# Fitting a nanobody to cellular retinoic acid binding protein 2

The surface this nanobody covers is formed by a helix and the loops and strand edges beside it. It offers exposed hydrophobic side chains, with polar and charged residues around them. The target is cellular retinoic acid binding protein 2 from birds (Neognathae), a carrier of retinoic acid inside cells.

The target sequence: MPNFSGNWKMKSSENFEELLKALGVNVMLRKIAVAAAAKPAVEIRQDGESFYIRTSTPVRTTEIRFRVGEEFEEQTVDGRPCKSLARWESEKKMVCEQRLLRGDGPKTGWAREMSSDGELILTMTADDVVCTRVYIRE

The starting nanobody: QVQLVESGGGLVQPGGRLRLSCAASGFSFRIDFMQWYRQSPGTERELVAAIAVEVGISDYGDSVKGRFTISRDNAKTTVYLEMNSLKPEDTATYYCSAQVQGQQYWGRGTQVTVSS

A model of the two together, with the target as the first chain:
Amino acid sequence: MPNFSGNWKMKSSENFEELLKALGVNVMLRKIAVAAAAKPAVEIRQDGESFYIRTSTPVRTTEIRFRVGEEFEEQTVDGRPCKSLARWESEKKMVCEQRLLRGDGPKTGWAREMSSDGELILTMTADDVVCTRVYIRE
Amino acid sequence: QVQLVESGGGLVQPGGRLRLSCAASGFSFRIDFMQWYRQSPGTERELVAAIAVEVGISDYGDSVKGRFTISRDNAKTTVYLEMNSLKPEDTATYYCSAQVQGQQYWGRGTQVTVSS
């Protein structure tokens, strides 16, 4: 069973601006966000089913703490408060569904998966738009 | 209660300059972005400038690039729009907007008139 713990640097990112567009983020804010998110750093601490994940970009730092199978609060990629529920889809892949606390919007979620090469694959979705980010251990 | 209050508008000759301010108060969470929009009668509202408040990264619409500068104060509760080389086509009501946790908030606007 892979352990996600570690410090991770982003190797690649696909469709991040398209994801923001699907979330209704205006063009100027998308350009700012893409520039600010070019080199995110991620710290993960995993103890069994319990996770701490810290993501740092020049624009913001976010932290989430959760147990797989228990609802927790976080924000969508565009910053809206939501309830999240993570579950194991497989031994190497955790999926998370999100529900907005207020208002309506695209259906959002994420997945974190460990590849056979030991890379961390983050998938973020808004309806049918998928952003894929790949991270490597520092 | 949340408030955005614009000030600094007025009448100025072409080639002149103005500095708009937008003071934010009453927000329980930090402001992620501040934006300036403008609108002339009979036109669509135009996004003019935006800033990520915490880090100061900004962007501009093509029509004002090189002439306008958005900035924020040390407390990150007021943003400014420094407008240089003003043209008659810059005449509009200028609105401040703040984005907090995905919600957008608006000020009442301040009038800028560029005329001989």

Residues are numbered sequentially along each chain, without an antibody numbering scheme. All structures and outcomes here are model predictions, and none has been checked by experiment.

At the start, the binder's Phe33, Gln35, Leu47, Ala50, Ile57 and Asp59 gather around the target's Asn26, Met28, Leu29, Ile32 and Ala36. Binder Val55 meets target Val59, binder Gln101 meets target Pro81, and binder Arg30 sits near target Arg60. Each candidate adds mutations to the running best and is compared with it.

1. What happens with Q99E and Q101G, both in CDR3? Predicted binding is much weaker. The binder's Gln101 lies against target Pro81, whereas glycine has no side chain to offer and only grazes Gln75. Glu99 loses even the faint contacts that glutamine makes. A new salt bridge from binder Asp32 to target Arg60 apparently cannot compensate.

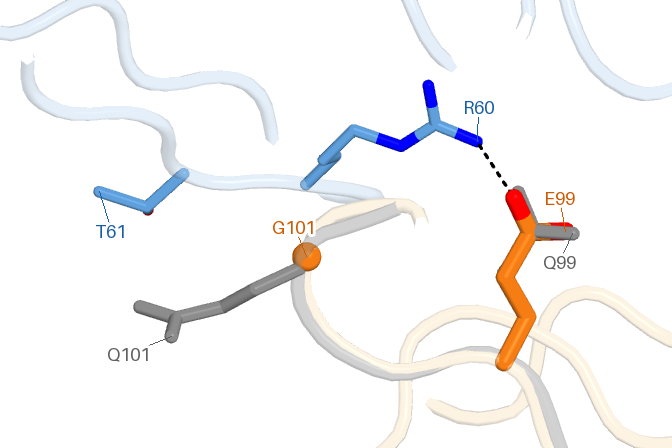
Q101G and Q99E near target Arg60 and Thr61, with the old binder overlaid on the new pose, old side chains in gray, new ones in orange and target residues in blue. In every panel, a dashed line is a polar contact in that particular model; some don't hold up in repeat predictions, and the text doesn't count them.

2. How does the binder take A50S and E54V in CDR2, with G102S in CDR3? Computed binding goes down sharply. The model finds no reliable placement for this candidate, so its contacts are unknown. Ala50 normally touches target Met28, and a polar serine may suit that greasy neighbor poorly, though any of the three mutations could be responsible.

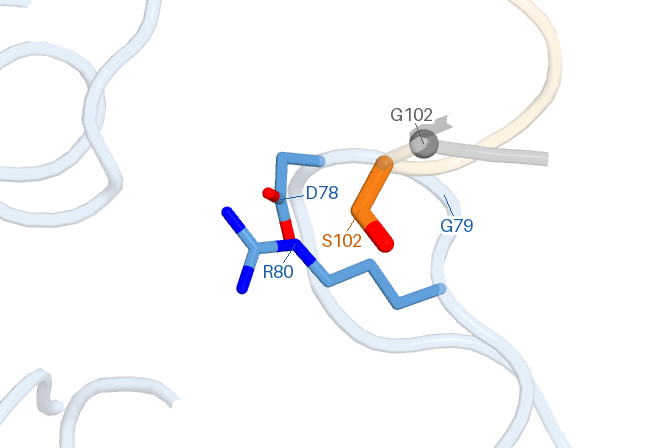
G102S, overlaid on the earlier pose, with target Asp78, Gly79 and Arg80.

3. What about R30E in CDR1, with S58Y and D59W in CDR2? This candidate is predicted to bind far more weakly, and its position on the target is uncertain. Glu30 might seem a natural partner for target Arg60. But the binder's Asp59 already rests against target Met28 and Ile32, where a tryptophan may simply not fit.

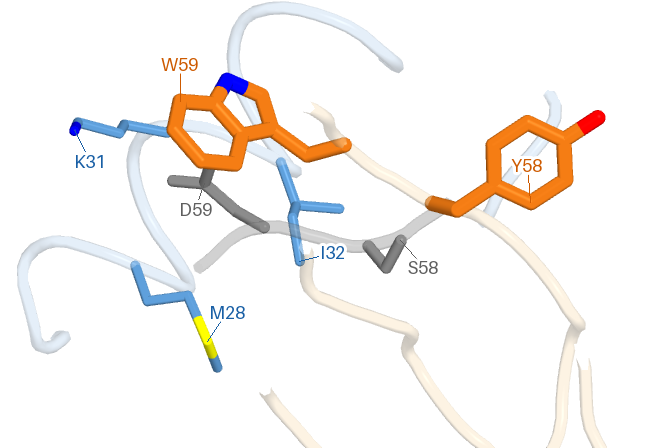
D59W and S58Y with target Met28, Lys31 and Ile32.

4. Where do three consecutive CDR2 mutations, I57Y, S58E and D59S, lead? They are expected to hurt badly. Ser59 preserves the contacts of aspartate, and Glu58 stays marginal. Tyr57, however, keeps only target Ala36 and gives up Ile32, while binder Ala50 comes away from Met28. Looser packing along the helix is a plausible cause.

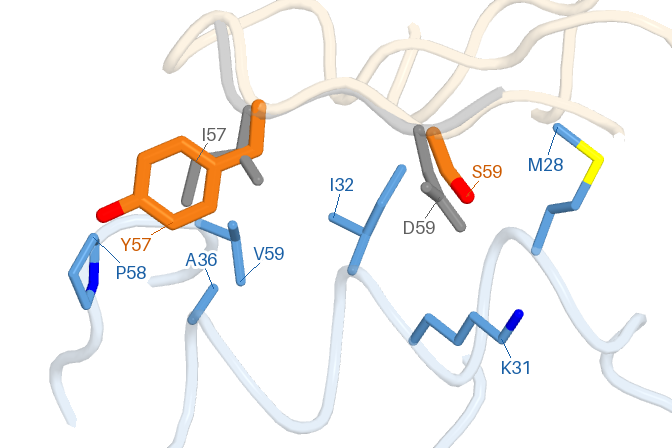
I57Y and D59S with target Met28, Lys31, Ile32, Ala36, Pro58 and Val59.

5. How does F33Y in CDR1 fare alongside V55P in CDR2? Predicted binding is weaker. Tyr33 actually reaches more of the target, adding Ile32 and Val59 to Leu29, while Pro55 trades target Val59 for Pro58. The contacts do not explain the decline, although a partly buried hydroxyl or a proline-constrained loop could carry a cost.

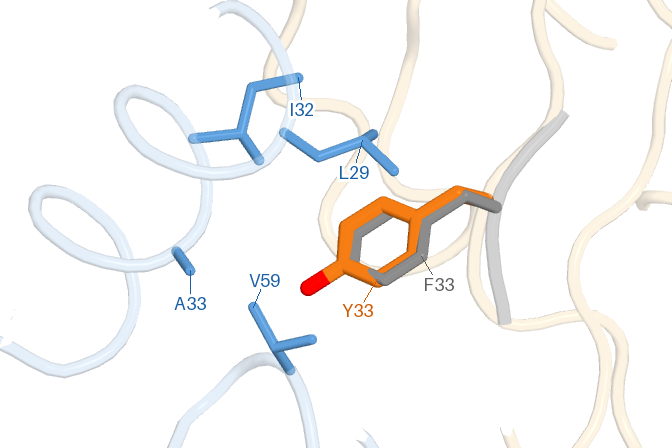
F33Y with target Leu29, Ile32, Ala33 and Val59.

6. What follows from A50L and S58D in CDR2, plus Q101L in CDR3? Computed binding drops steeply. Leu50 extends alanine's contact with target Met28 to Leu29 and Ile32, but the whole binder shifts. Leu101 leaves target Pro81, Ile57 leaves Ala36, and Asp58 holds nothing steadily. Extra bulk at position 50 may displace the binder instead of filling a gap.

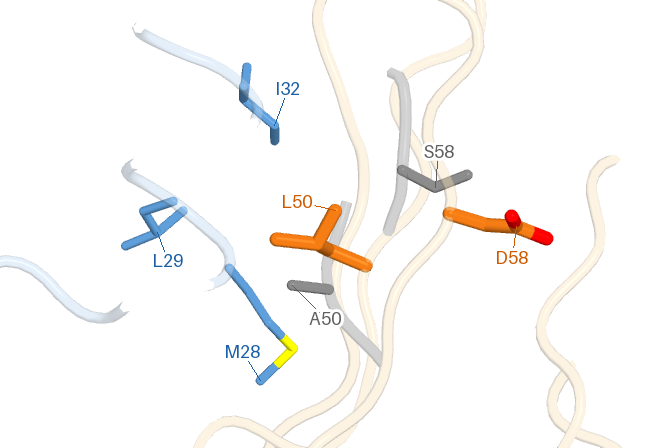
A50L and S58D with target Met28, Leu29 and Ile32.

7. What do S58A in CDR2 and Q99L in CDR3 do? The candidate is predicted to bind more tightly, and it becomes the running best. Like their predecessors, Ala58 and Leu99 only brush target Ile32 and Leu29, respectively. Less polar side chains may suit the edge of this hydrophobic patch, but the contacts give no clear explanation. Binder Arg30 no longer sits near target Arg60, though that also happens in several weaker candidates.

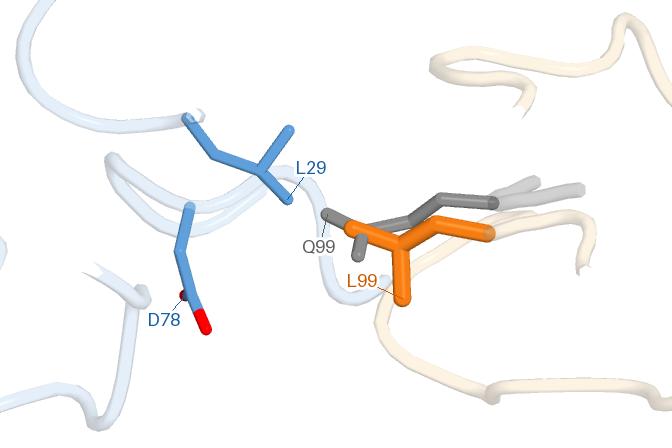
Q99L with target Leu29 and Asp78.

8. What is the effect of I57F and D59L in CDR2? They are expected to hurt a great deal, and the model cannot settle on a pose. In the running best, Ile57 covers target Ile32, Ala35 and Ala36, while Asp59 meets Met28 and Ile32. More hydrophobic bulk looks reasonable here, but shape may matter more than greasiness.

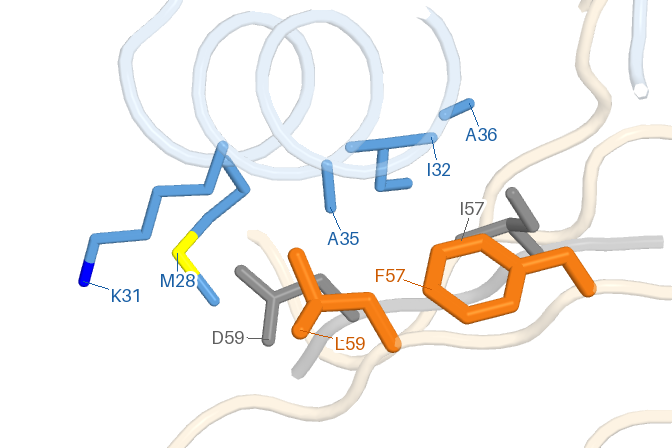
D59L and I57F with target Met28, Lys31, Ile32, Ala35 and Ala36.

9. How about F33V in CDR1 with Q101E in CDR3? Predicted binding is far weaker. The binder moves, and the smaller Val33 touches only target Val59, where phenylalanine covers Leu29 and Ile32. Glu101 loses both the Pro81 contact and a hydrogen bond that Gln101 makes to target Arg102 in the running best. Two separate footholds disappear together, which probably accounts for the result.

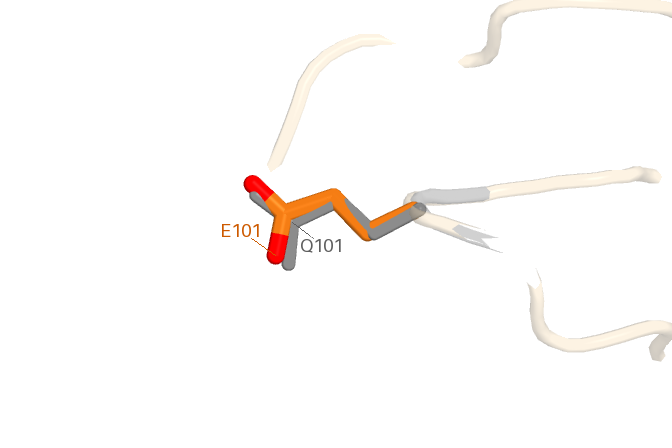
Q101E, with the old binder overlaid on the new pose and no target residue near enough to draw.

10. What comes of one mutation in each CDR, F33Y, I57M and Q101R? Computed binding is about the same, and the running best stays. Tyr33 keeps target Leu29 and Ile32, Met57 keeps Ala35 and Ala36 but not Ile32, and Arg101 keeps Pro81 without the hydrogen bond. Most of the packing survives, which suggests these are tolerable substitutes, although opposing effects could be canceling.

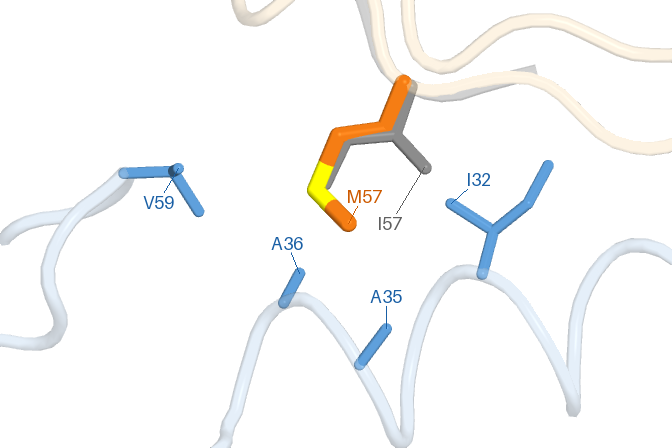
I57M with target Ile32, Ala35, Ala36 and Val59.

11. And R30P, I57L and G102R, again spread over the three CDRs? Computed binding goes up, and all three are carried forward. Gly102 only skims the target, but the binder's new Arg102 forms a salt bridge with target Asp78 and hydrogen bonds to the backbone of Leu23 and Gly24. It also lies against Arg80, despite their shared charge. Pro30 makes no lasting contact, and Leu57 retains Ala35 and Ala36, so the arginine is the likeliest source of the gain.

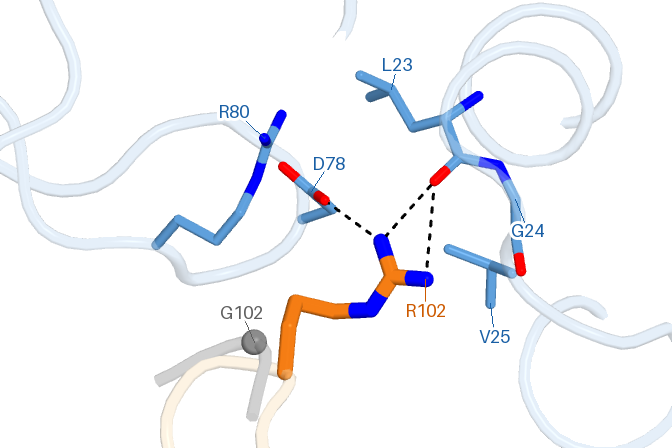
G102R with target Leu23, Gly24, Val25, Asp78 and Arg80.

12. How do L57G and A58E in CDR2 combine with L99S in CDR3? The candidate is predicted to bind more weakly. Gly57 gives up target Ala35 and Ala36, Ser99 loses the light touch on Leu29, and Glu58 stays peripheral. Binder Asp32 and Phe33 gain contacts around target Val59 and Arg60, but these seem not to repay the removal of two leucines.

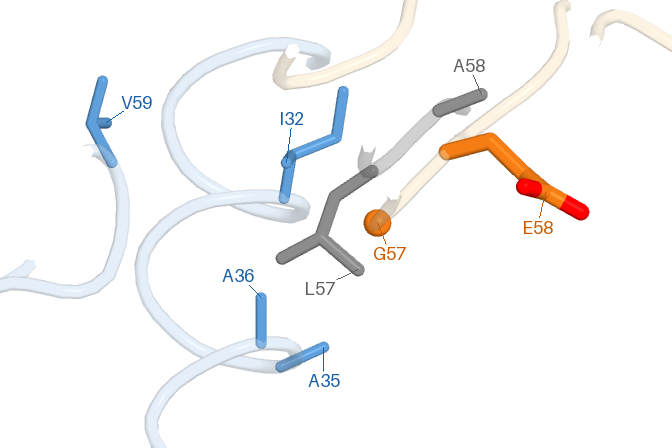
L57G and A58E with target Ile32, Ala35, Ala36 and Val59.

13. What happens when I51R in CDR2 joins L99V in CDR3? Predicted binding is much weaker, with no dependable pose. Both original residues scarcely reach the target, so lost contacts explain little. This isoleucine usually points into a nanobody's core, where a charged arginine could disturb the support for CDR2.

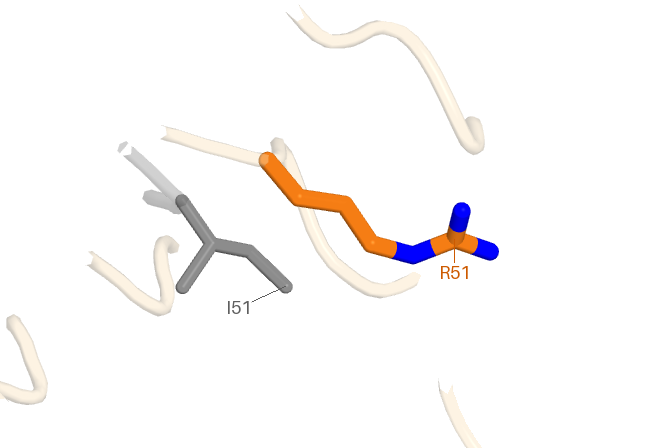
I51R, with no target residue near enough to draw.

14. What do E54L and V55S in CDR2 bring, together with Q104N in CDR3? Predicted binding is stronger, making this the running best. Glu54 has no stable contact, whereas Leu54 settles against target Val59 and Arg60, the residues that Val55 covered. Ser55 instead touches target Pro58 and hydrogen bonds to its backbone. Binder Asp32 gains a salt bridge to Arg60, and both it and Phe33 reach Val59. Leu57 now rests on Pro58 and Asn104 stays clear of the target, so a closer fit around this target loop probably explains the gain.

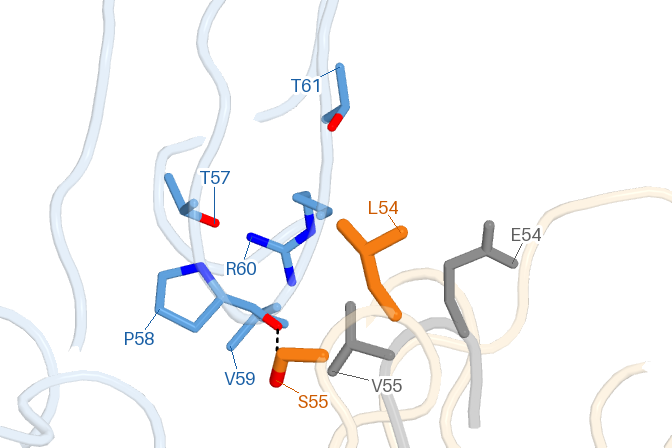
E54L and V55S with target Thr57, Pro58, Val59, Arg60 and Thr61.

15. What about L57M in CDR2, with Q101Y and R102K in CDR3? Computed binding goes down a long way. Met57 adds target Ala35 and Ala36 to its Pro58 contact, but Tyr101 moves from Pro81 to Gln75. Lys102 keeps the salt bridge to target Asp78 and the bond to Leu23, yet loses the bond to Gly24. Lysine lacks arginine's broad array of hydrogen bond donors, and either CDR3 mutation could be at fault.

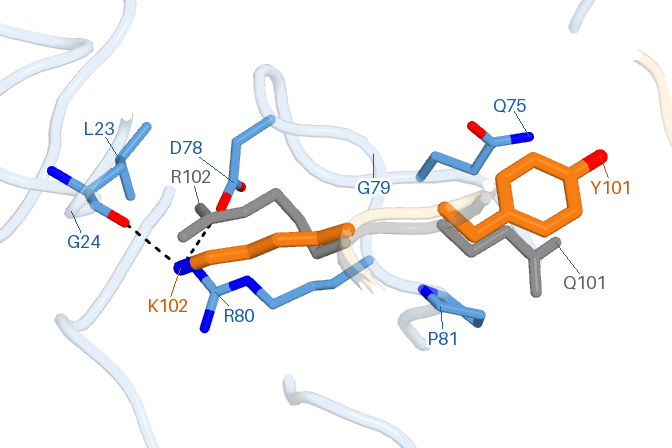
R102K and Q101Y with target Leu23, Gly24, Gln75, Asp78, Gly79, Arg80 and Pro81.

The overall best is candidate 14, which carries R30P, E54L, V55S, I57L, S58A, Q99L, G102R and Q104N. It is predicted to bind much more tightly than the starting nanobody, and its interface is modeled with confidence.

The final sequence: QVQLVESGGGLVQPGGRLRLSCAASGFSFPIDFMQWYRQSPGTERELVAAIAVLSGLADYGDSVKGRFTISRDNAKTTVYLEMNSLKPEDTATYYCSALVQRQNYWGRGTQVTVSS

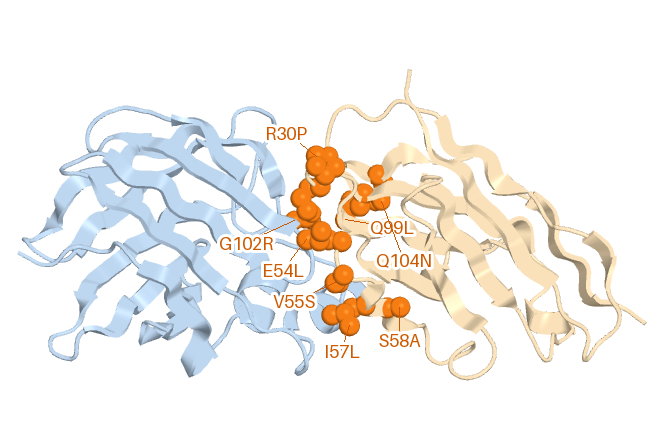
The whole final complex, with the target in pale blue, the binder in pale orange and the side chains that differ from the start as orange spheres.

What does this target want? Because the mutations come in groups, each preference is an inference. On the helix carrying target Met28, Leu29 and Ile32, the predictions favor a binder with an aromatic ring at 33, leucine at 47, a small alanine at 50 and the original Asp59. Around target Pro58, Val59 and Arg60, they favor hydrophobic leucines at 54 and 57, a small hydrogen-bonding serine at 55, and Asp32 as a charge partner. In CDR3, they favor Arg102 reaching target Asp78 and the Leu23–Gly24 backbone, with glutamine, or possibly arginine, at 101 against Pro81.

The predictions argue against losing that Pro81 contact, since every candidate seen to do so has much weaker computed binding. They also disfavor bulk at binder positions 50 and 59, an aromatic ring or glycine at 57, acidic residues at 58, and a charge at 51.